# Fitting a nanobody to a helical surface of mixed chemistry

This site asks a binder to cover exposed nonpolar side chains while accommodating the lysines and arginines around them. The target is a Transposase Tn5 dimerisation domain-containing protein from Lujinxingia vulgaris, and the binder is a 112-residue nanobody. All structures and binding effects here are computed, and none has been measured.

Target sequence: MVAWNLLVIRYLGRNHEDVEASGWITPAQLAILRMKRPKIMKRKATAGRIMAAVASLGGHIKNNGPAGWQVLGRGWAHLLELEQGFLIAKQMMEEM

Starting nanobody: EVQLVESGGGLVQAGGSLRLSCVASGIGARLPGVAWYRQPPGNERDWVATIEGDKLDYADSVKGRFTVSRDNAKNTLYLQMNSLEPEDTATYYCWDGIRDIWGQGTLVTVSS

Backbone model:
């Protein structure tokens, strides 16, 4: 599951970077990317922006060339960790 | 249901100031993570500033001119805009990043 989504995001981000791709991530993941990497994400969630934001979460530095699988994988794992905390916080707000 | 309402937009001359408000209403309307966005005429809505807990961040184009603040007693976020430039002309929106809800927007026009 996790590897599949990352494969699709990388494929689209490299080959169809301007395609709207929010459907390949959860609403919580999208919100997190917008909050943590707003300079990259802007409003429209294109595949290129999602890939770049995920890579940035993994420590990617743009002047080191294109993001590789290791940095994307680290970024994806970090995003999943942030999502766990985000969903807990959202649930607590809805219960108040 | 929580609703966001922006206000405070208007016409101002370059160099002027405006303060925008984003008021959250409804039962349980707290705003732990909110961002301001703006949409210039004919352009994509783009990020301006974020407040997440006590952490603030700003787009490079507005740093030093715009300030976000919060009044928790009123469930209100403010965007203080100083030294306004014609390039700041846009509809400004607030966004609750946790609930994924947007306000209706408030228009700011900066004339030269």
């Amino acid at each position: 599951m996790v590897a599949w989504n990352l494969l699709v995001i990388r494929y689209l981000g490299r080959n169809h970077e301007d395609v709207e791709a929010s459907g390949w991530i959860t609403p919580a993941q999208l919100a997190i990317l917008r909050m943590k990497r707003p300079k990259i994400m802007k409003r429209k969630a294109t595949a290129g922006r999602i890939m770049a934001a995920v890579a940035s979460l993994g420590g990617h530095i743009k002047n080191n060339g294109p993001a590789g699988w290791q940095v994307l994988g680290r970024g994806w794992a970090h995003l999943l960790e942030l999502e766990q905390g985000f969903l807990i916080a959202k649930q607590m707000m809805e219960e108040m | 249901e929580v609703q966001l309402v922006e206000s405070g937009g208007g016409l101002v001359q370059a160099g002027g100031s405006l303060r925008l408000s984003c008021v959250a209403s409804g039962i349980g309307a707290r705003l732990p993570g909110v961002a301001w966005y703006r949409q210039p005429p004919g352009n994509e809505r783009d990020w301006v500033a974020t407040i997440e807990g006590d952490k603030l961040d700003y787009a490079d184009s507005v740093k030093g001119r715009f300030t976000v603040s919060r009044d928790n007693a009123k469930n209100t976020l403010y965007l203080q805009m100083n030294s306004l430039e014609p390039e700041d002309t846009a509809t400004y929106y607030c966004w609750d990043g946790i609930r994924d809800i947007w306000g209706q927007g408030t228009l700011v026009t900066v004339s030269s």

Numbering is sequential along each chain and follows no antibody scheme. In the starting model, the binder's CDR3 loop lies against target helices bearing Ala31, Met35, Phe86 and Met93. Binder Glu44, Asp46, Glu52 and Asp60 form salt bridges with target Arg49, Lys42, Lys36 and Lys39, respectively. Each design is compared with the incumbent, the best design so far.

## CDR3 and the helical face

The first design carries Gly97Arg in CDR3, and its predicted affinity falls far below that of the starting nanobody. Gly97 only grazes target Ala31, Met35 and Phe86, and with arginine the binder finds no reliable docking position. A charge is probably costly to bury among these nonpolar groups.

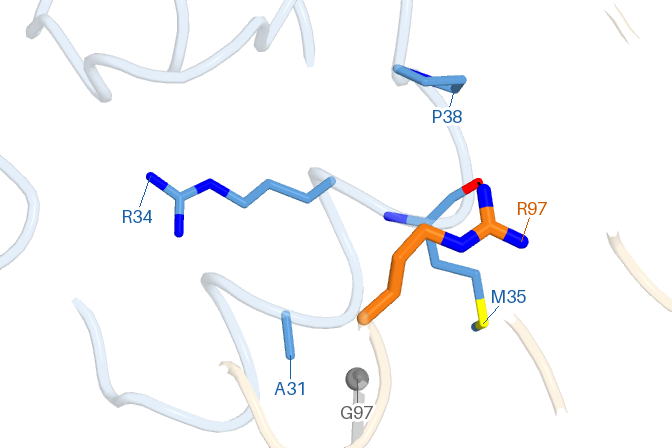
Gly97Arg beside target Ala31, Arg34, Met35 and Pro38, with the old side chain gray, the new one orange and target residues blue. Each close-up shows one of several predicted models, with close polar atoms joined by dashes; the description keeps to bonds found in a majority of the models.

Gly97Tyr modifies the same position, and predicted affinity rises. Where glycine made glancing contact, tyrosine rests against target Ala31, Ile32, Met35 and Phe86. Its ring plausibly covers nonpolar surface that glycine left unused. Elsewhere, binder Thr50 and Arg99 gain contact with target Met35 and Met93, respectively. This design becomes the incumbent.

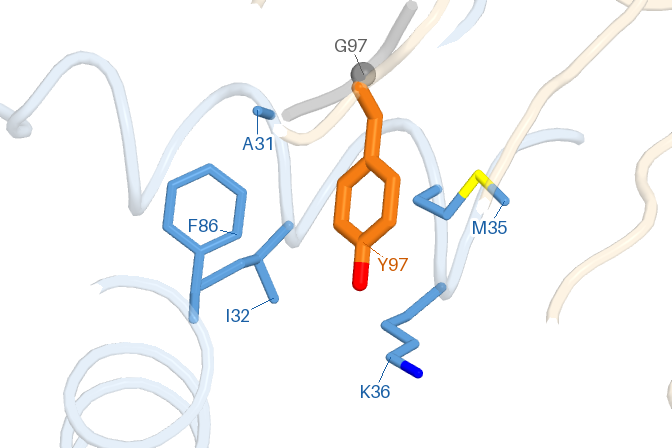
Gly97Tyr with target Ala31, Ile32, Met35, Lys36 and Phe86.

Predicted affinity following Tyr58Phe in CDR2 and Tyr97Arg turns out far lower. Tyr58 only brushed target Lys39, whereas Tyr97 covered the nonpolar patch, and no dependable complex emerges without them. Arginine at 97 is the likelier cause given its earlier showing, but Tyr58Phe is not tested alone.

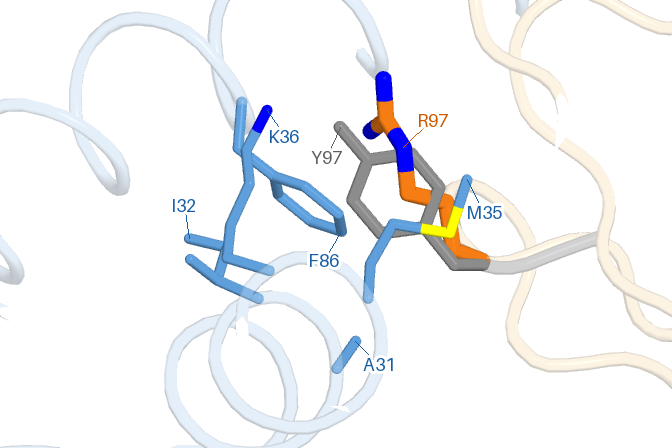
Tyr97Arg, overlaid on the earlier design's pose, with target Ala31, Ile32, Met35 and Phe86.

The next CDR3 edit, Ile98Leu, improves predicted binding. Isoleucine lay against target Phe86, Lys90 and Met93. Leucine keeps Phe86 and Met93, reaches Ala89, and meets Lys90 through a backbone hydrogen bond. Moving the side chain's branch point away from the backbone may let the loop settle better. The edit joins Tyr97 in the incumbent.

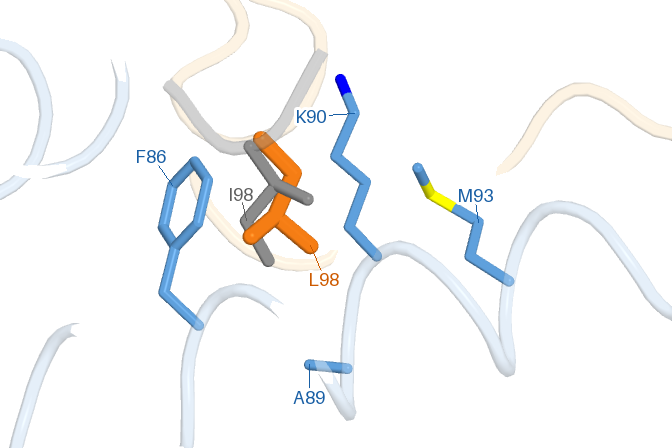
Ile98Leu with target Phe86, Ala89, Lys90 and Met93.

With Trp95Leu, also in CDR3, predicted binding weakens sharply. Tryptophan spanned target Ala31, Arg34 and Met35, while leucine makes no lasting contact. Binder Tyr97 picks up Arg34, but binder Glu44 loses its hydrogen bonds to the target backbone at Arg43 and Lys44. Leucine seems too small to replace the broad indole ring.

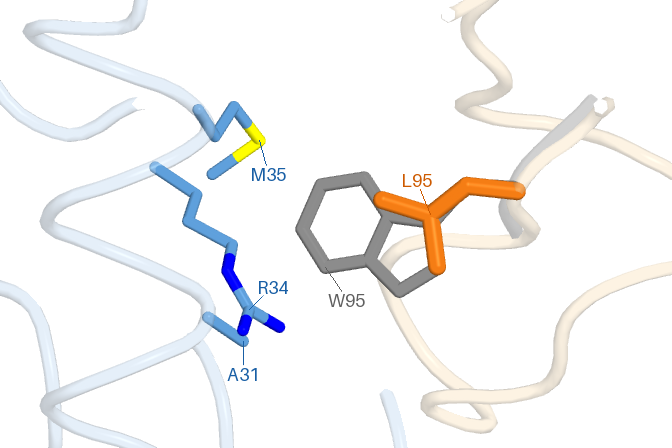
Trp95Leu with target Ala31, Arg34 and Met35.

## The loops around target Met35 and Lys36

With Gly33Tyr in CDR1 and Glu52Ile in CDR2, the binder is predicted to hold the target far less firmly. Gly33 skimmed target Met35, and Glu52 lay against it while pairing with target Lys36. The edited binder has no trustworthy pose. Isoleucine cannot form that salt bridge, and tyrosine may crowd the loop, but their effects cannot be separated.

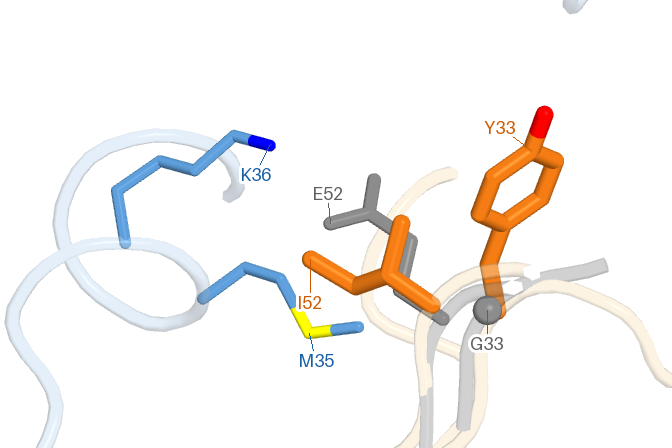
Glu52Ile and Gly33Tyr, overlaid on the earlier design's pose, with target Met35 and Lys36.

The Tyr97Glu design has much lower predicted affinity than the incumbent. The ring that covered target Ala31, Ile32, Met35 and Phe86 is gone, and the docking becomes uncertain. Although the target is rich in basic residues, this patch appears to accept a negative charge no better than a positive one.

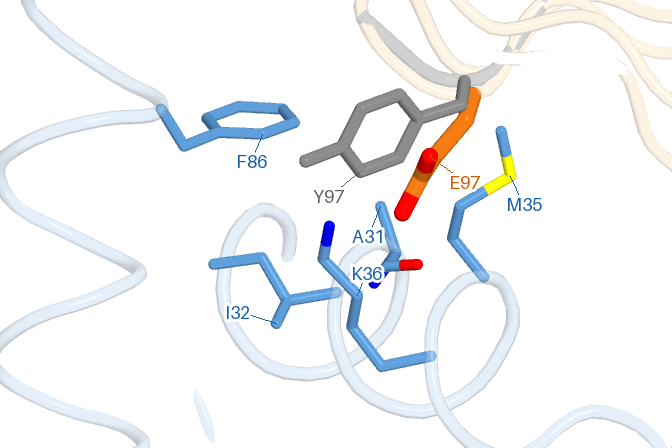
Tyr97Glu, overlaid on the earlier design's pose, with target Ala31, Ile32, Met35, Lys36 and Phe86.

Glu52Asp and Trp95Glu come together, and predicted affinity falls steeply, leaving no reliable complex to inspect. Aspartate keeps the charge that paired with target Lys36 but shortens its reach. Glutamate removes the indole from target Ala31, Arg34 and Met35. Losing tryptophan could suffice, so this says little about aspartate at 52.

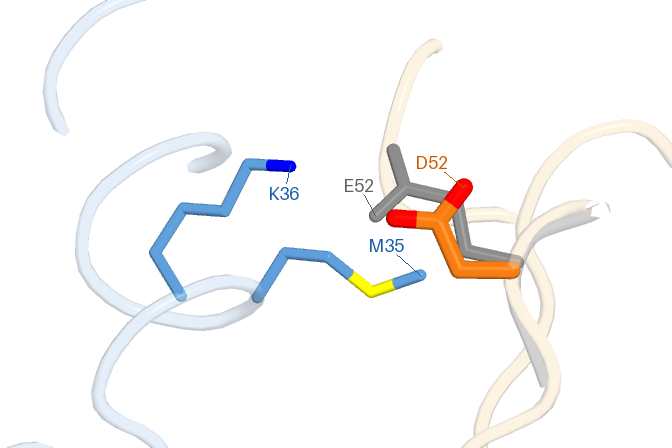
Glu52Asp, overlaid on the earlier design's pose, with target Met35 and Lys36.

## CDR3 near target Phe86, and the end of CDR1

Predicted affinity after Tyr97Arg and Leu98Tyr is far lower. The original pair covered adjoining surfaces, from target Ala31 and Met35 across Phe86 to Met93, and the new pair yields no credible arrangement. Since arginine at 97 is poorly tolerated even alone, tyrosine at 98 cannot be judged.

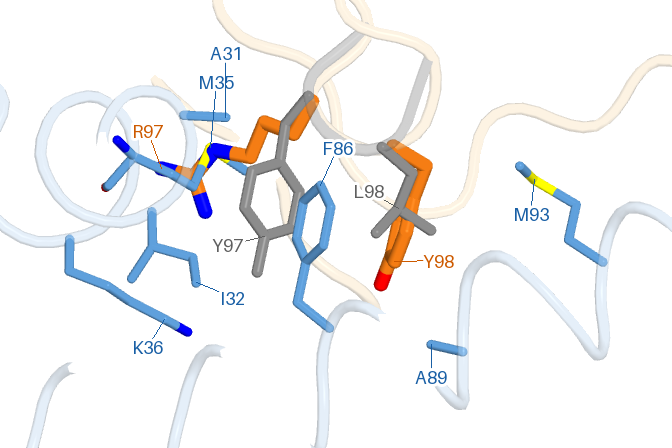
Leu98Tyr and Tyr97Arg, overlaid on the earlier design's pose, with target Met35, Phe86, Ala89 and Met93.

Combining Val34Ala in CDR1 with Leu98Phe improves predicted binding. Binder position 34 only grazes target Met35, before and after. Phe98 keeps leucine's contacts and backbone hydrogen bond, and also lies against target Lys90, whose long hydrocarbon stem can suit a ring. Binder Asp100 gains a salt bridge to target Arg34, while Glu44 and Glu52 give up some contacts. The ring is an appealing explanation, but neither edit is isolated. Both enter the incumbent.

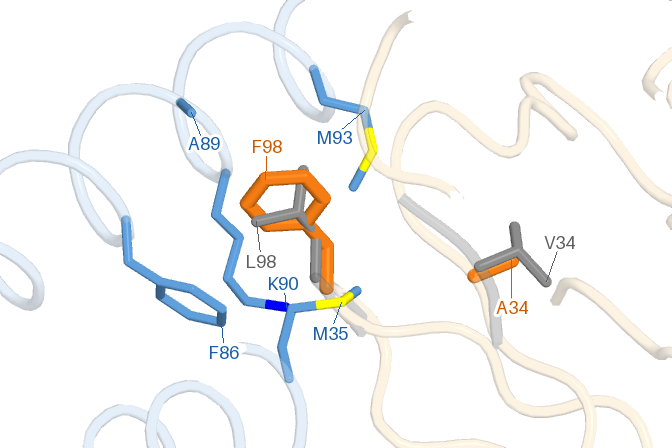
Leu98Phe and Val34Ala with target Met35, Phe86, Ala89, Lys90 and Met93.

With Gly33Leu and Ala34Phe, predicted binding weakens greatly. Both larger side chains still only skim target Met35, and binder Phe98 loses its backbone hydrogen bond to target Lys90. The added bulk may disturb the neighboring CDR3, though the contacts do not fully explain so large a drop.

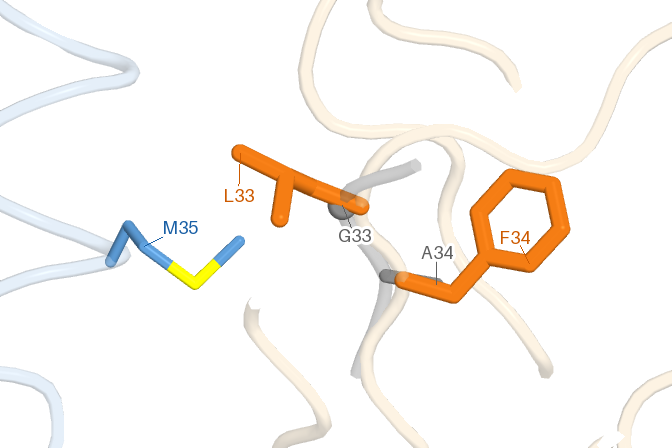
Gly33Leu and Ala34Phe with target Met35.

With Ala34Arg and the CDR3 edit Asp100Tyr, the binder is expected to hold the target less firmly. The new arginine makes fuller contact with target Met35, and Tyr100 spreads over target Pro27, Ala28, Ala31, Phe86 and Lys90. However, the salt bridge to target Arg34 disappears, and binder Pro32 and Tyr37 lose touch with target Met93 and Arg34, respectively. The new contacts apparently do not repay the losses, although neither edit can be singled out.

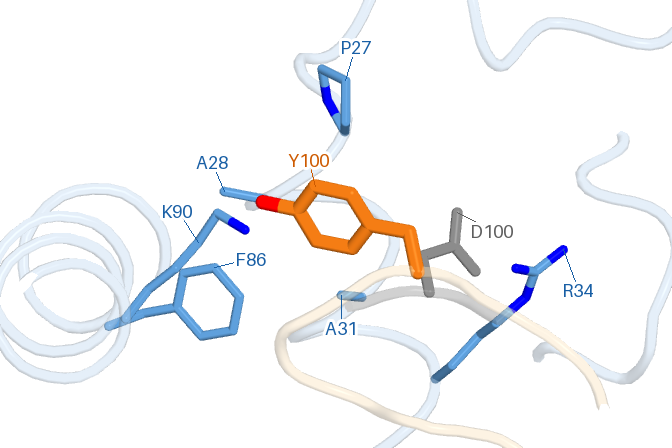
Asp100Tyr with target Pro27, Ala28, Ala31, Arg34, Phe86 and Lys90.

## The surface around target Ala31, Arg34 and Met35

Tyr97Glu, now made alongside Ala34 and Phe98, again lowers predicted affinity far below the incumbent's. Tyrosine's contacts with target Ala31, Ile32, Met35 and Phe86 give way to an unresolved pose. The aromatic neighbor at 98 does not appear to compensate for a carboxylate in this patch.

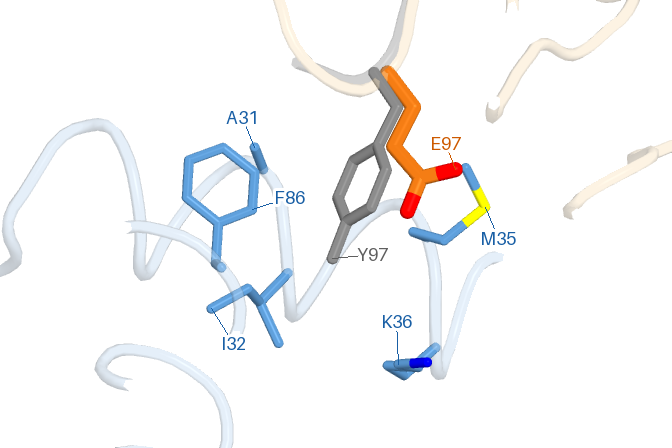
Tyr97Glu, overlaid on the earlier design's pose, beside target Ala31, Ile32, Met35 and Phe86.

Thr50Pro alters CDR2, and predicted affinity drops sharply. Threonine rested against target Met35, which proline scarcely reaches. The binder's framework also shifts: Arg45 gains a backbone hydrogen bond with target Arg43, but Tyr37, Glu44 and Trp47 lose contacts with target Arg34, Lys44 and Lys39, respectively. Proline restricts the backbone and lacks an amide hydrogen, so it may distort the strand supporting this face.

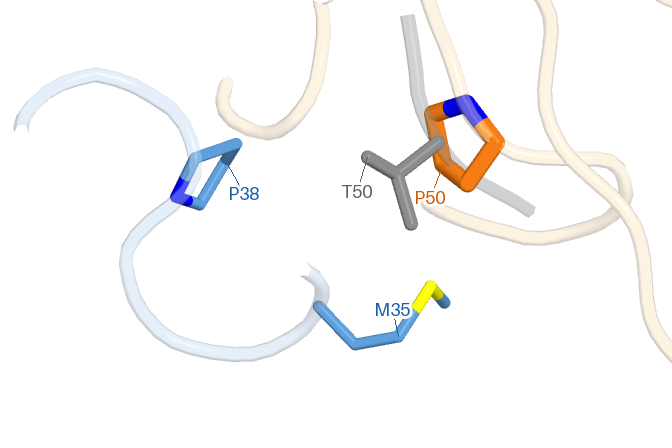
Thr50Pro with target Met35 and Pro38.

Predicted affinity following Tyr97Asn turns out much lower. Asparagine retains target Met35 but gives up Ala31, Ile32 and Phe86, and binder Phe98 loses its hydrogen bond to target Lys90. Avoiding charge is seemingly not enough here, because a small polar amide covers little of the nonpolar surface.

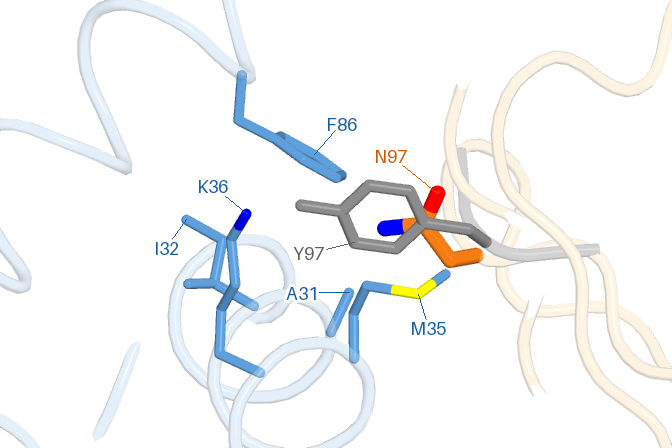
Tyr97Asn with target Ala31, Ile32, Met35, Lys36 and Phe86.

The Trp95Tyr edit reduces predicted binding. Tyrosine stays against target Arg34 and adds a hydrogen bond to it, but lets go of Ala31 and Met35. Binder Thr50 also loses target Met35, and Tyr97 loses target Ala31. The penalty is milder than with leucine, suggesting that this ring replaces part of the indole's role.

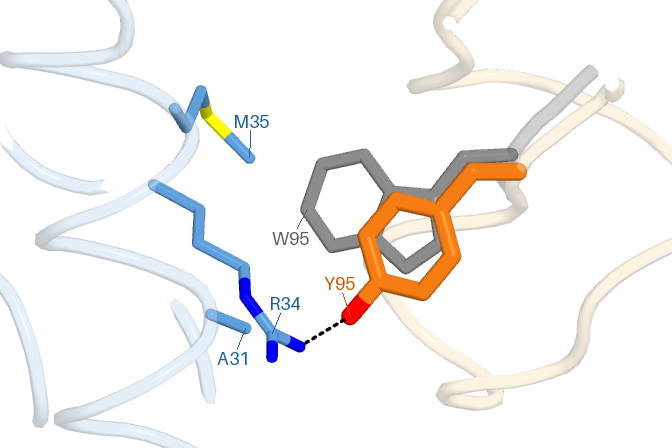
Trp95Tyr with target Ala31, Arg34 and Met35.

With Trp95His, predicted binding weakens severely. Tryptophan's hold on target Ala31, Arg34 and Met35 is replaced by no well-defined complex. Histidine is aromatic too, but probably too small and polar for this surface.

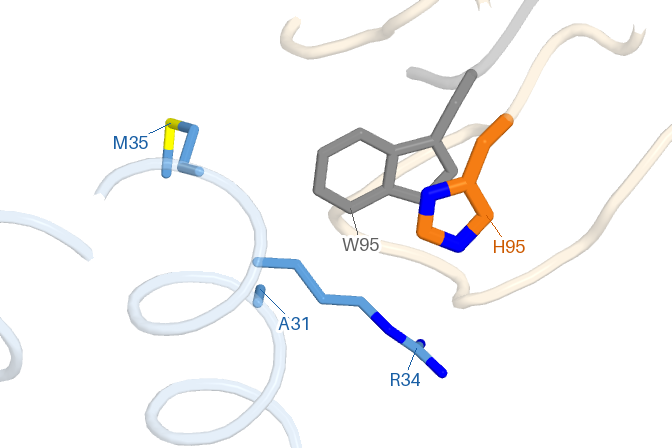
Trp95His, overlaid on the earlier design's pose, with target Ala31, Arg34 and Met35.

## The whole interface

The best design differs from the start by Val34Ala, Gly97Tyr and Ile98Phe. Its interface is modelled with confidence, and its predicted binding is far better than the starting nanobody's.

Final sequence: EVQLVESGGGLVQAGGSLRLSCVASGIGARLPGAAWYRQPPGNERDWVATIEGDKLDYADSVKGRFTVSRDNAKNTLYLQMNSLEPEDTATYYCWDYFRDIWGQGTLVTVSS

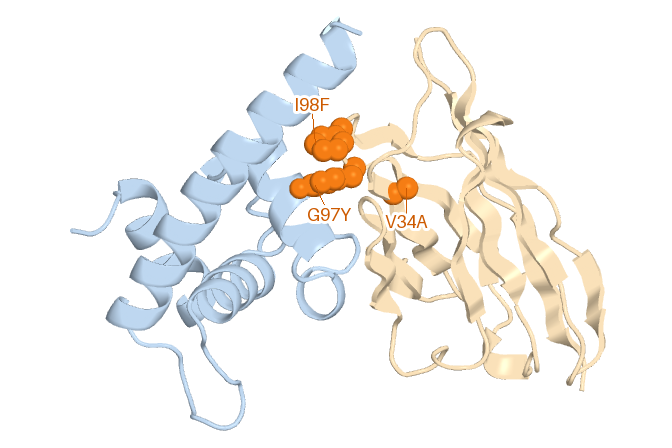
The final complex, with the target pale blue, the binder pale orange and the side chains that differ from the start as orange spheres.

The predictions favor a CDR3 that covers the target's helices with large, mostly nonpolar side chains. Binder position 95 prefers tryptophan, against target Ala31, Arg34 and Met35, over every replacement tried. Position 97 prefers tyrosine, against target Ala31, Ile32, Met35 and Phe86. Position 98 suits leucine or, paired with binder Ala34, phenylalanine, against target Phe86, Ala89, Lys90 and Met93.

Around this core, the favored model keeps binder Thr50 on target Met35 and places Glu44, Asp46, Glu52, Asp60 and Asp100 opposite basic target residues, though no design isolates these salt bridges. The predictions argue against charged or small polar groups at 97, smaller side chains at 95 and proline at 50. More tentatively, since those edits only come in pairs, they favor keeping binder positions 33 and 34 small.